# Substitutions in a minibinder against adenosine 5'-phosphosulfate reductase

The target was adenosine 5'-phosphosulfate reductase from *Shouchella clausii*.

Target sequence: MAYVFEQMEATDYEKVNTKLKNRDSLDILRWANQTYGEKLVYACSFGAEAMVLLDLLSKIQKEAHILFLDTDFHFAETYELIERVKERYPTFRINMAKPALSPEEQAERYGDELWLKNPDQCCQIRKLDVLARELEPYDAWLSGLRREQSPTRANTEFVNQDKRFKKVKVCPLIHWTEEEIWMYIKLHQLPYNELHDQHYPSIGCTYCTKAVMPGEDARSGRWAGTGKTECGLHAPTKGDS

Starting binder sequence: SEYERRQKKYKKIAEKYFKKHKKSELLDDLSKEEMNRLIDAFEEAYKKGKGDHFVKFVSRYLR

The two are predicted to dock like this:
Amino acid sequence: MAYVFEQMEATDYEKVNTKLKNRDSLDILRWANQTYGEKLVYACSFGAEAMVLLDLLSKIQKEAHILFLDTDFHFAETYELIERVKERYPTFRINMAKPALSPEEQAERYGDELWLKNPDQCCQIRKLDVLARELEPYDAWLSGLRREQSPTRANTEFVNQDKRFKKVKVCPLIHWTEEEIWMYIKLHQLPYNELHDQHYPSIGCTYCTKAVMPGEDARSGRWAGTGKTECGLHAPTKGDS
Amino acid sequence: SEYERRQKKYKKIAEKYFKKHKKSELLDDLSKEEMNRLIDAFEEAYKKGKGDHFVKFVSRYLR
Repeated sequence: MAYVFEQMEATDYEKVNTKLKNRDSLDILRWANQTYGEKLVYACSFGAEAMVLLDLLSKIQKEAHILFLDTDFHFAETYELIERVKERYPTFRINMAKPALSPEEQAERYGDELWLKNPDQCCQIRKLDVLARELEPYDAWLSGLRREQSPTRANTEFVNQDKRFKKVKVCPLIHWTEEEIWMYIKLHQLPYNELHDQHYPSIGCTYCTKAVMPGEDARSGRWAGTGKTECGLHAPTKGDS
Repeated sequence: SEYERRQKKYKKIAEKYFKKHKKSELLDDLSKEEMNRLIDAFEEAYKKGKGDHFVKFVSRYLR
């Protein structure tokens, strides 16, 4: 049986996840790498959990395909981190994928400050459409998604049916806590975004990310004042439990 | 040096924690550099009251 979206039913995901139950993240990565080979890509945010997954992946496949959604709106610190990643892991195949529209073209077509006026459309143009395009040659994608990050992620498994992009989504870190992420980073002296030291627990585009106060929810710095809580890359589809 | 004195102090503490969890063997065959990194990470966790958690966690990922 091919482990691809078109060939798998809900019970097939259940069987795979049962087989992978109680495995550590390296075992999940070994399974994904063996199963998909060149048809596997890591959609990497370069956040703290993303650095952990990069390091784990480097122990399994040093020439892994890495995708970054280069919205043109990232912090300078994020681009600096990516350069440090290239130095530490020189054999990763990093694709800095840009949207079809430049920031100027987006503003001409949809108006200035789309990230403020219609953040869902901004994310659609600069993130979701880009990921859909870039995933086309792949059968599966890795994500650093963790259950602890929000209630909407509490039911995520290791291997998931991704109905939005019609791919298999593999989440090797689903059981990791924020504390464990930072223990791993410190243990292995991983590079990470310096903004994490300045009260930025979640880092995305400059216009949609701000520091959070101590004791506040980690996601409160994302899309503040807009009602938006996720970019849509991992949102469940209608009818999912 | 001050770094060497801290390393010596926290190595003793870490060894007690690894022994308590019956994980002393994970410290065998570490290079000096690997041991230094482990002890630095342990110190940070220990100062937050997380020494036990650190030992349990790294038994999976100390490779």

All structures and binding outcomes here are a model's in silico predictions, not measurements.

## Round 1: K11R and K22G

With K11R and K22G, predicted binding was essentially unchanged. Binder position 11, in helix 1, and position 22, in a loop, had no stable target contact before or after. The binder's Tyr61 gained packing against target Leu26, but the starting design remained the parent sequence.

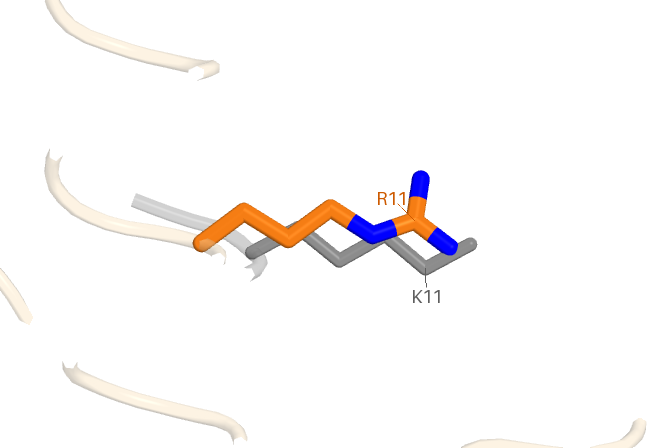
K11R, with the old side chain in gray and the new in orange; target residues, blue in other close-ups, are too distant to appear. The close-ups each come from a single predicted structure, whose polar contacts are dashed; only those that persist from model to model count as bonds in the text.

## Round 2: N36I and I39T

N36I and I39T were predicted to boost binding, and both entered the parent sequence. Neither helix 3 position engaged the target in either form. Elsewhere, binder Tyr61 picked up target Leu26, while binder Phe57 lost its packing against target Tyr184. These contacts did not explain the gain.

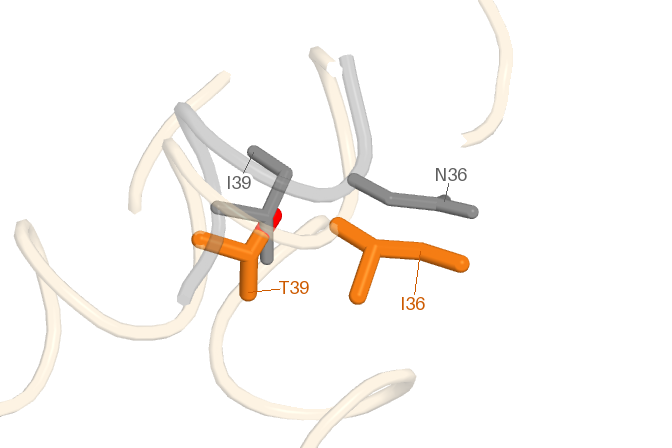
N36I and I39T, with no target residue near enough to show.

## Round 3: F54R and R60I

Predicted affinity decreased sharply with F54R and R60I, and the pair was dropped. In binder helix 4, Phe54 had rested against target Met183, whereas Arg54 found no lasting partner. Binder Arg60 had grazed target Asp24 and Leu26; Ile60 instead brushed target Lys186, with the binder in a different pose. Putting a charge at a hydrophobic contact was a plausible cause, though the substitutions were not separated.

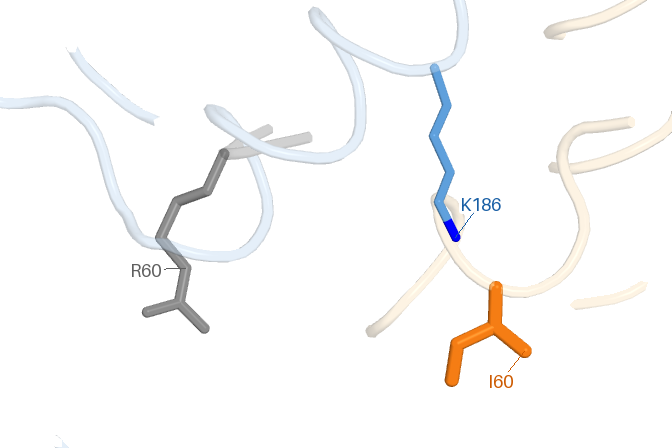
R60I beside target Lys186, with the old binder overlaid on the new pose.

## Round 4: F54V and Y61R

F54V and Y61R made predicted binding much weaker and were not kept. The smaller Val54 scarcely reached target Met183. Tyr61, in binder helix 4, had packed against the target's Ser25, Leu26, Leu56, Trp176 and Tyr184. It had also hydrogen-bonded to the Ser25 backbone and, through its own backbone, to target His188.

As the pose shifted, binder Arg61 instead lay against target Trp176, formed a salt bridge with Glu180 and hydrogen-bonded to the His175 backbone. These polar links probably could not replace an aromatic ring in largely hydrophobic surroundings.

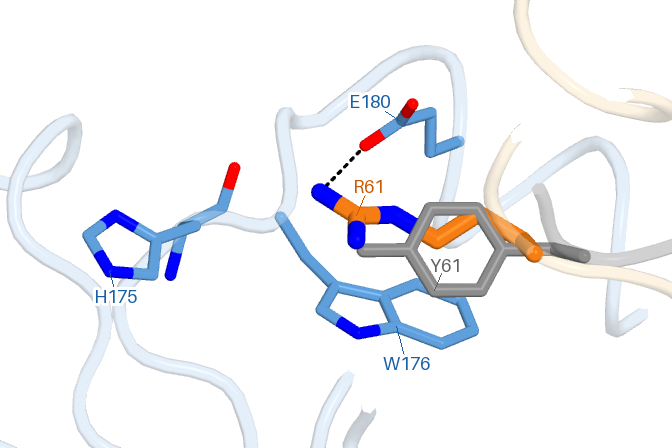
Y61R with target His175, Trp176 and Glu180, the old binder overlaid on the new pose.

## Round 5: A14M and R60P

Predicted binding improved with A14M and R60P, which were carried forward. Binder position 14, in helix 1, stayed off the interface. Pro60 settled against target Asp24, which Arg60 had only skimmed. The binder's Arg37 gained packing against target Leu187 and hydrogen bonds to that residue's backbone and to Gln189, although binder Ala41, Lys50 and His53 each lost some packing. Proline restricts the backbone and may have adjusted the end of helix 4, but Met14 could also have contributed.

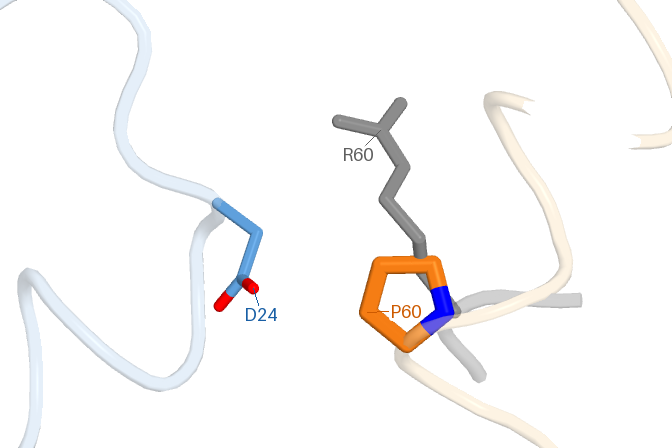
R60P next to target Asp24.

## Round 6: R37N and A41Y

R37N and A41Y, both in helix 3, were predicted to diminish binding, so the parent sequence stood. The shorter Asn37 traded arginine's contacts with target Leu187 and Gln189 for a hydrogen bond to the Lys186 backbone. Tyr41 reached target Lys186 as well as Met183, which alanine had already touched. Binder Glu33 gained a hydrogen bond to target Gln189, while binder Lys50 lost its salt bridge to target Glu179. Either the lost reach of arginine or the bulk of tyrosine could have been responsible.

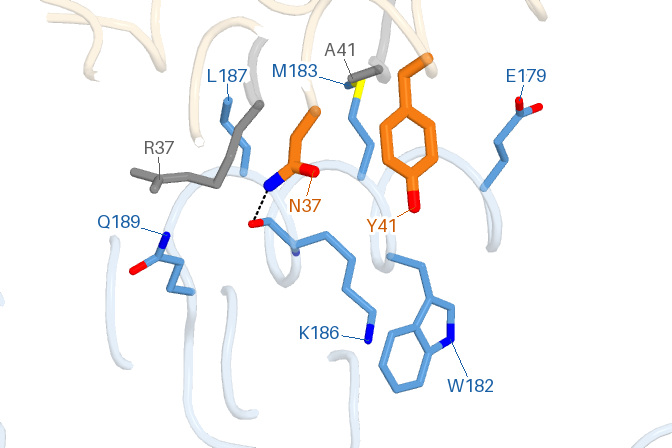
R37N and A41Y among target Glu179, Trp182, Met183, Lys186, Leu187 and Gln189.

## Round 7: R37G and V58W

R37G with V58W greatly reduced predicted binding and was discarded. Gly37 lost the hydrogen bonds to target Leu187 and Gln189. In helix 4, Val58 had contacted target Met183, and Trp58 spread further, onto Glu180, Tyr184 and Leu187. However, binder Leu38 came off target Leu187, and binder Lys48 and Lys50 lost their salt bridges to target Glu179. The large ring may have displaced its neighbors, and glycine may have destabilized helix 3.

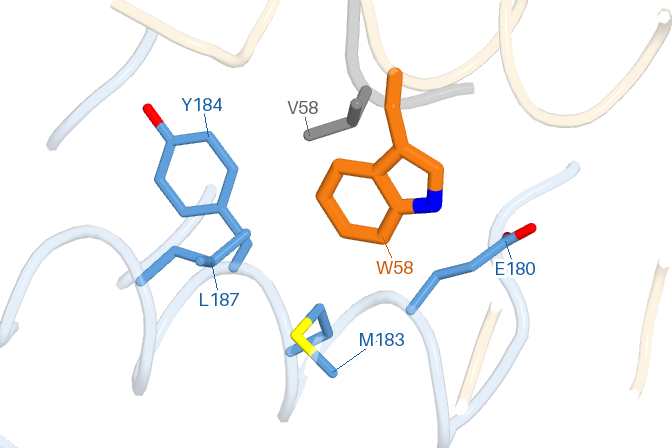
V58W with target Glu180, Met183, Tyr184 and Leu187.

## Round 8: Q7K and E34Q

After Q7K and E34Q, predicted affinity decreased, and neither was retained. Binder positions 7 (helix 1) and 34 (helix 3) made no persistent target contact in either design. Salt bridges appeared from binder Glu44 to target Lys186 and from binder Arg63 to target Asp24, so the contacts left the decline unexplained.

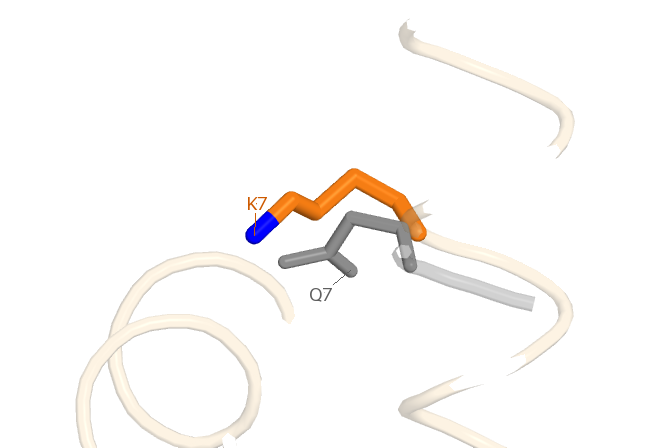
Q7K, with no target residue within drawing distance.

## Round 9: F57W and P60H

Predicted binding was far weaker with F57W and P60H, leaving the parent sequence as it was. Trp57, in helix 4, kept phenylalanine's contacts with target Trp176, Glu180 and Met183 and added Tyr184. His60 made only glancing contact with target Asp24, where proline had packed. The contacts did not account for so large a drop, though tryptophan may have been too bulky to fit well.

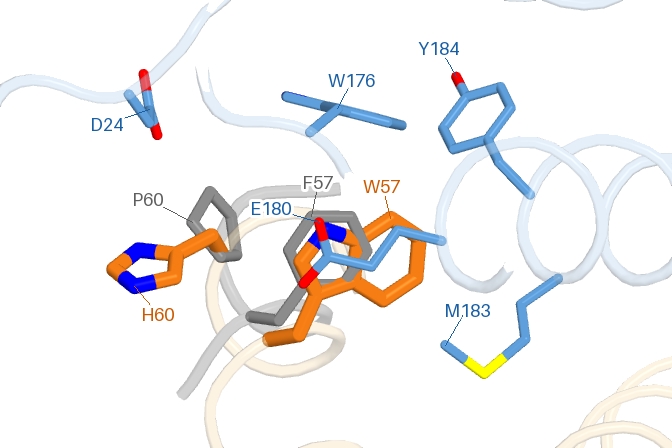
F57W and P60H with target Asp24, Trp176, Glu180, Met183 and Tyr184.

## Round 10: E15K and A45S

E15K and A45S left predicted binding about the same and were not adopted. The charge reversal at binder position 15, in helix 1, involved no stable target contact. In helix 3, Ser45 lightly touched target Met183, where alanine had had no partner, and binder Ala41 gained packing against target Leu187.

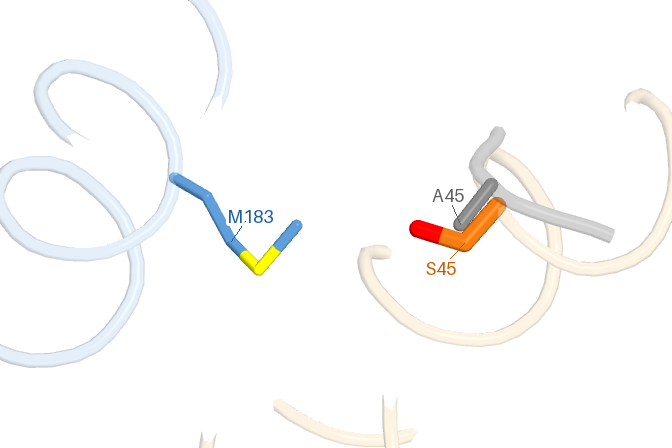
A45S near target Met183.

## Round 11: R37W and F54V

A steep decrease in predicted affinity followed R37W and F54V, and both were set aside. Trp37 merely brushed target Leu187 and made none of arginine's hydrogen bonds, while Val54 lost hold of target Met183. The binder took a different pose, perhaps because helices 3 and 4 had each lost an anchor.

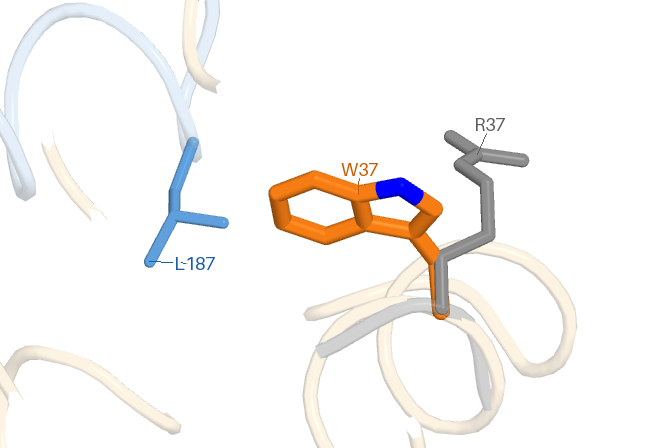
R37W near target Leu187, with the old binder superimposed on the new pose.

## Round 12: A41L and A45S

With A41L and A45S, predicted binding was slightly stronger, and this became the parent sequence. Binder Ala41 had packed only against target Met183, whereas Leu41 also covered Lys186 and Leu187. Binder Arg37 gave up its own packing against Leu187, and Ser45 again just grazed Met183. Since A45S had made little difference alongside E15K, leucine's wider hydrophobic contact was the likelier source of the small gain.

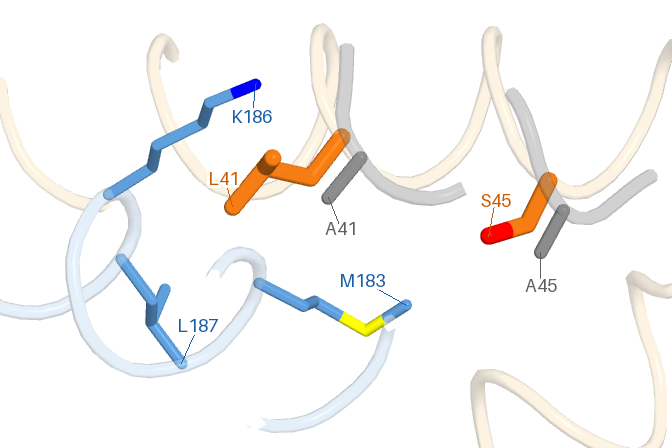
A41L and A45S with target Met183, Lys186 and Leu187.

## Round 13: K48H and F54Y

K48H and F54Y were predicted to diminish binding severely and went no further. In binder helix 3, Lys48 had formed a salt bridge with target Glu179, which the shorter, mostly neutral histidine did not maintain. Tyr54 still lay against target Met183, but binder Pro60 lost its packing against target Asp24. The missing charge pair, a hydroxyl added at a hydrophobic contact, or both may have mattered.

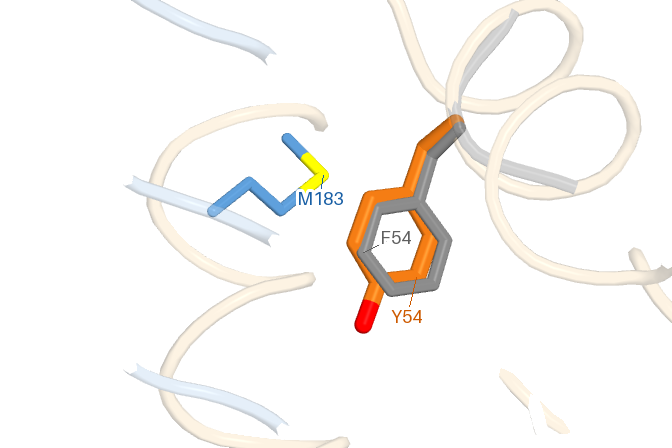
F54Y beside target Met183.

## Round 14: I36E and P60K

Predicted affinity hardly moved with I36E and P60K, and the parent sequence was retained. Binder position 36 remained off the interface, and Lys60 lacked proline's contact with target Asp24. Other contacts were exchanged: binder Phe57 regained target Tyr184, for example, while binder Leu38 lost target Leu187. Neither Ile36 nor Pro60 therefore appeared essential.

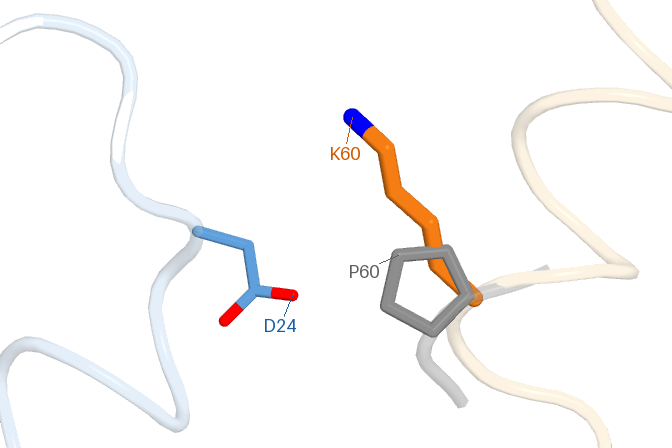
P60K with target Asp24.

## Round 15: D28K and K56E

The charge reversals D28K and K56E produced no appreciable change in predicted binding and were not carried forward. This was consistent with binder positions 28 (helix 2) and 56 (helix 4) having no sustained target contact with either charge.

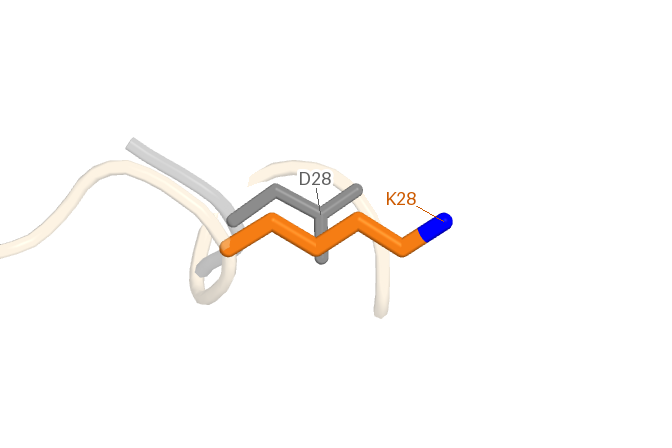
D28K, with no target residue close enough to appear.

## Round 16: K50R and H53Y

K50R and H53Y reduced predicted binding drastically and were rejected. In binder helix 4, Lys50 had formed a salt bridge with target Glu179, and His53 had hydrogen-bonded to target Glu180. The variant could not be placed reliably on the target, so its contacts could not be interpreted or either substitution singled out.

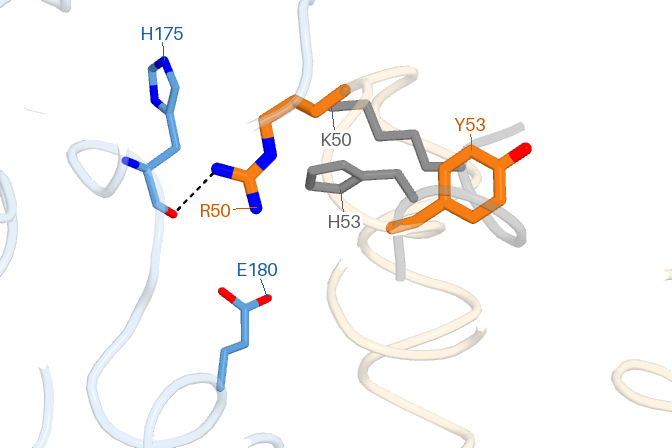
K50R and H53Y with target His175 and Glu180, the old binder overlaid on the new pose.

## Final design: A14M, N36I, I39T, A41L, A45S and R60P

The best design came from round 12. Its predicted binding was much stronger than that of the starting binder, and its interface was modelled with confidence.

Final sequence: SEYERRQKKYKKIMEKYFKKHKKSELLDDLSKEEMIRLTDLFEESYKKGKGDHFVKFVSPYLR

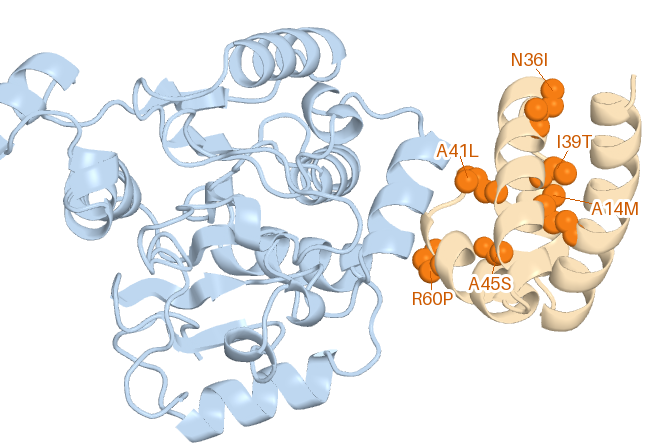
The final complex, with the target in pale blue, the binder in pale orange and side chains that differ from the start as orange spheres.

## What the predictions favored

The predictions favored a hydrophobic face on binder helices 3 and 4. Phe54 and Phe57 covered target Met183, while Leu38, Leu41, Val58 and the adjoining loop's Leu62 gathered around target Leu187. Binder Tyr61 combined aromatic packing against target Leu26, Leu56, Trp176 and Tyr184 with a hydrogen bond to the Ser25 backbone.

Around this face, the favored side chains were positive or able to donate hydrogen bonds: Arg37 for the target's Leu187 backbone and Gln189, Lys48 and Lys50 for its Glu179, and His53 for its Glu180. Binder position 60 accepted proline or lysine.

Because substitutions came in pairs, individual effects remained inferences. The predictions most consistently disfavored replacing binder Phe54 or Arg37. They also argued against tryptophan at 57 or 58, tyrosine at 41, arginine at 61, and disturbing the residues facing the target's two glutamates. Extra contacts from a larger side chain were no guarantee of stronger predicted binding.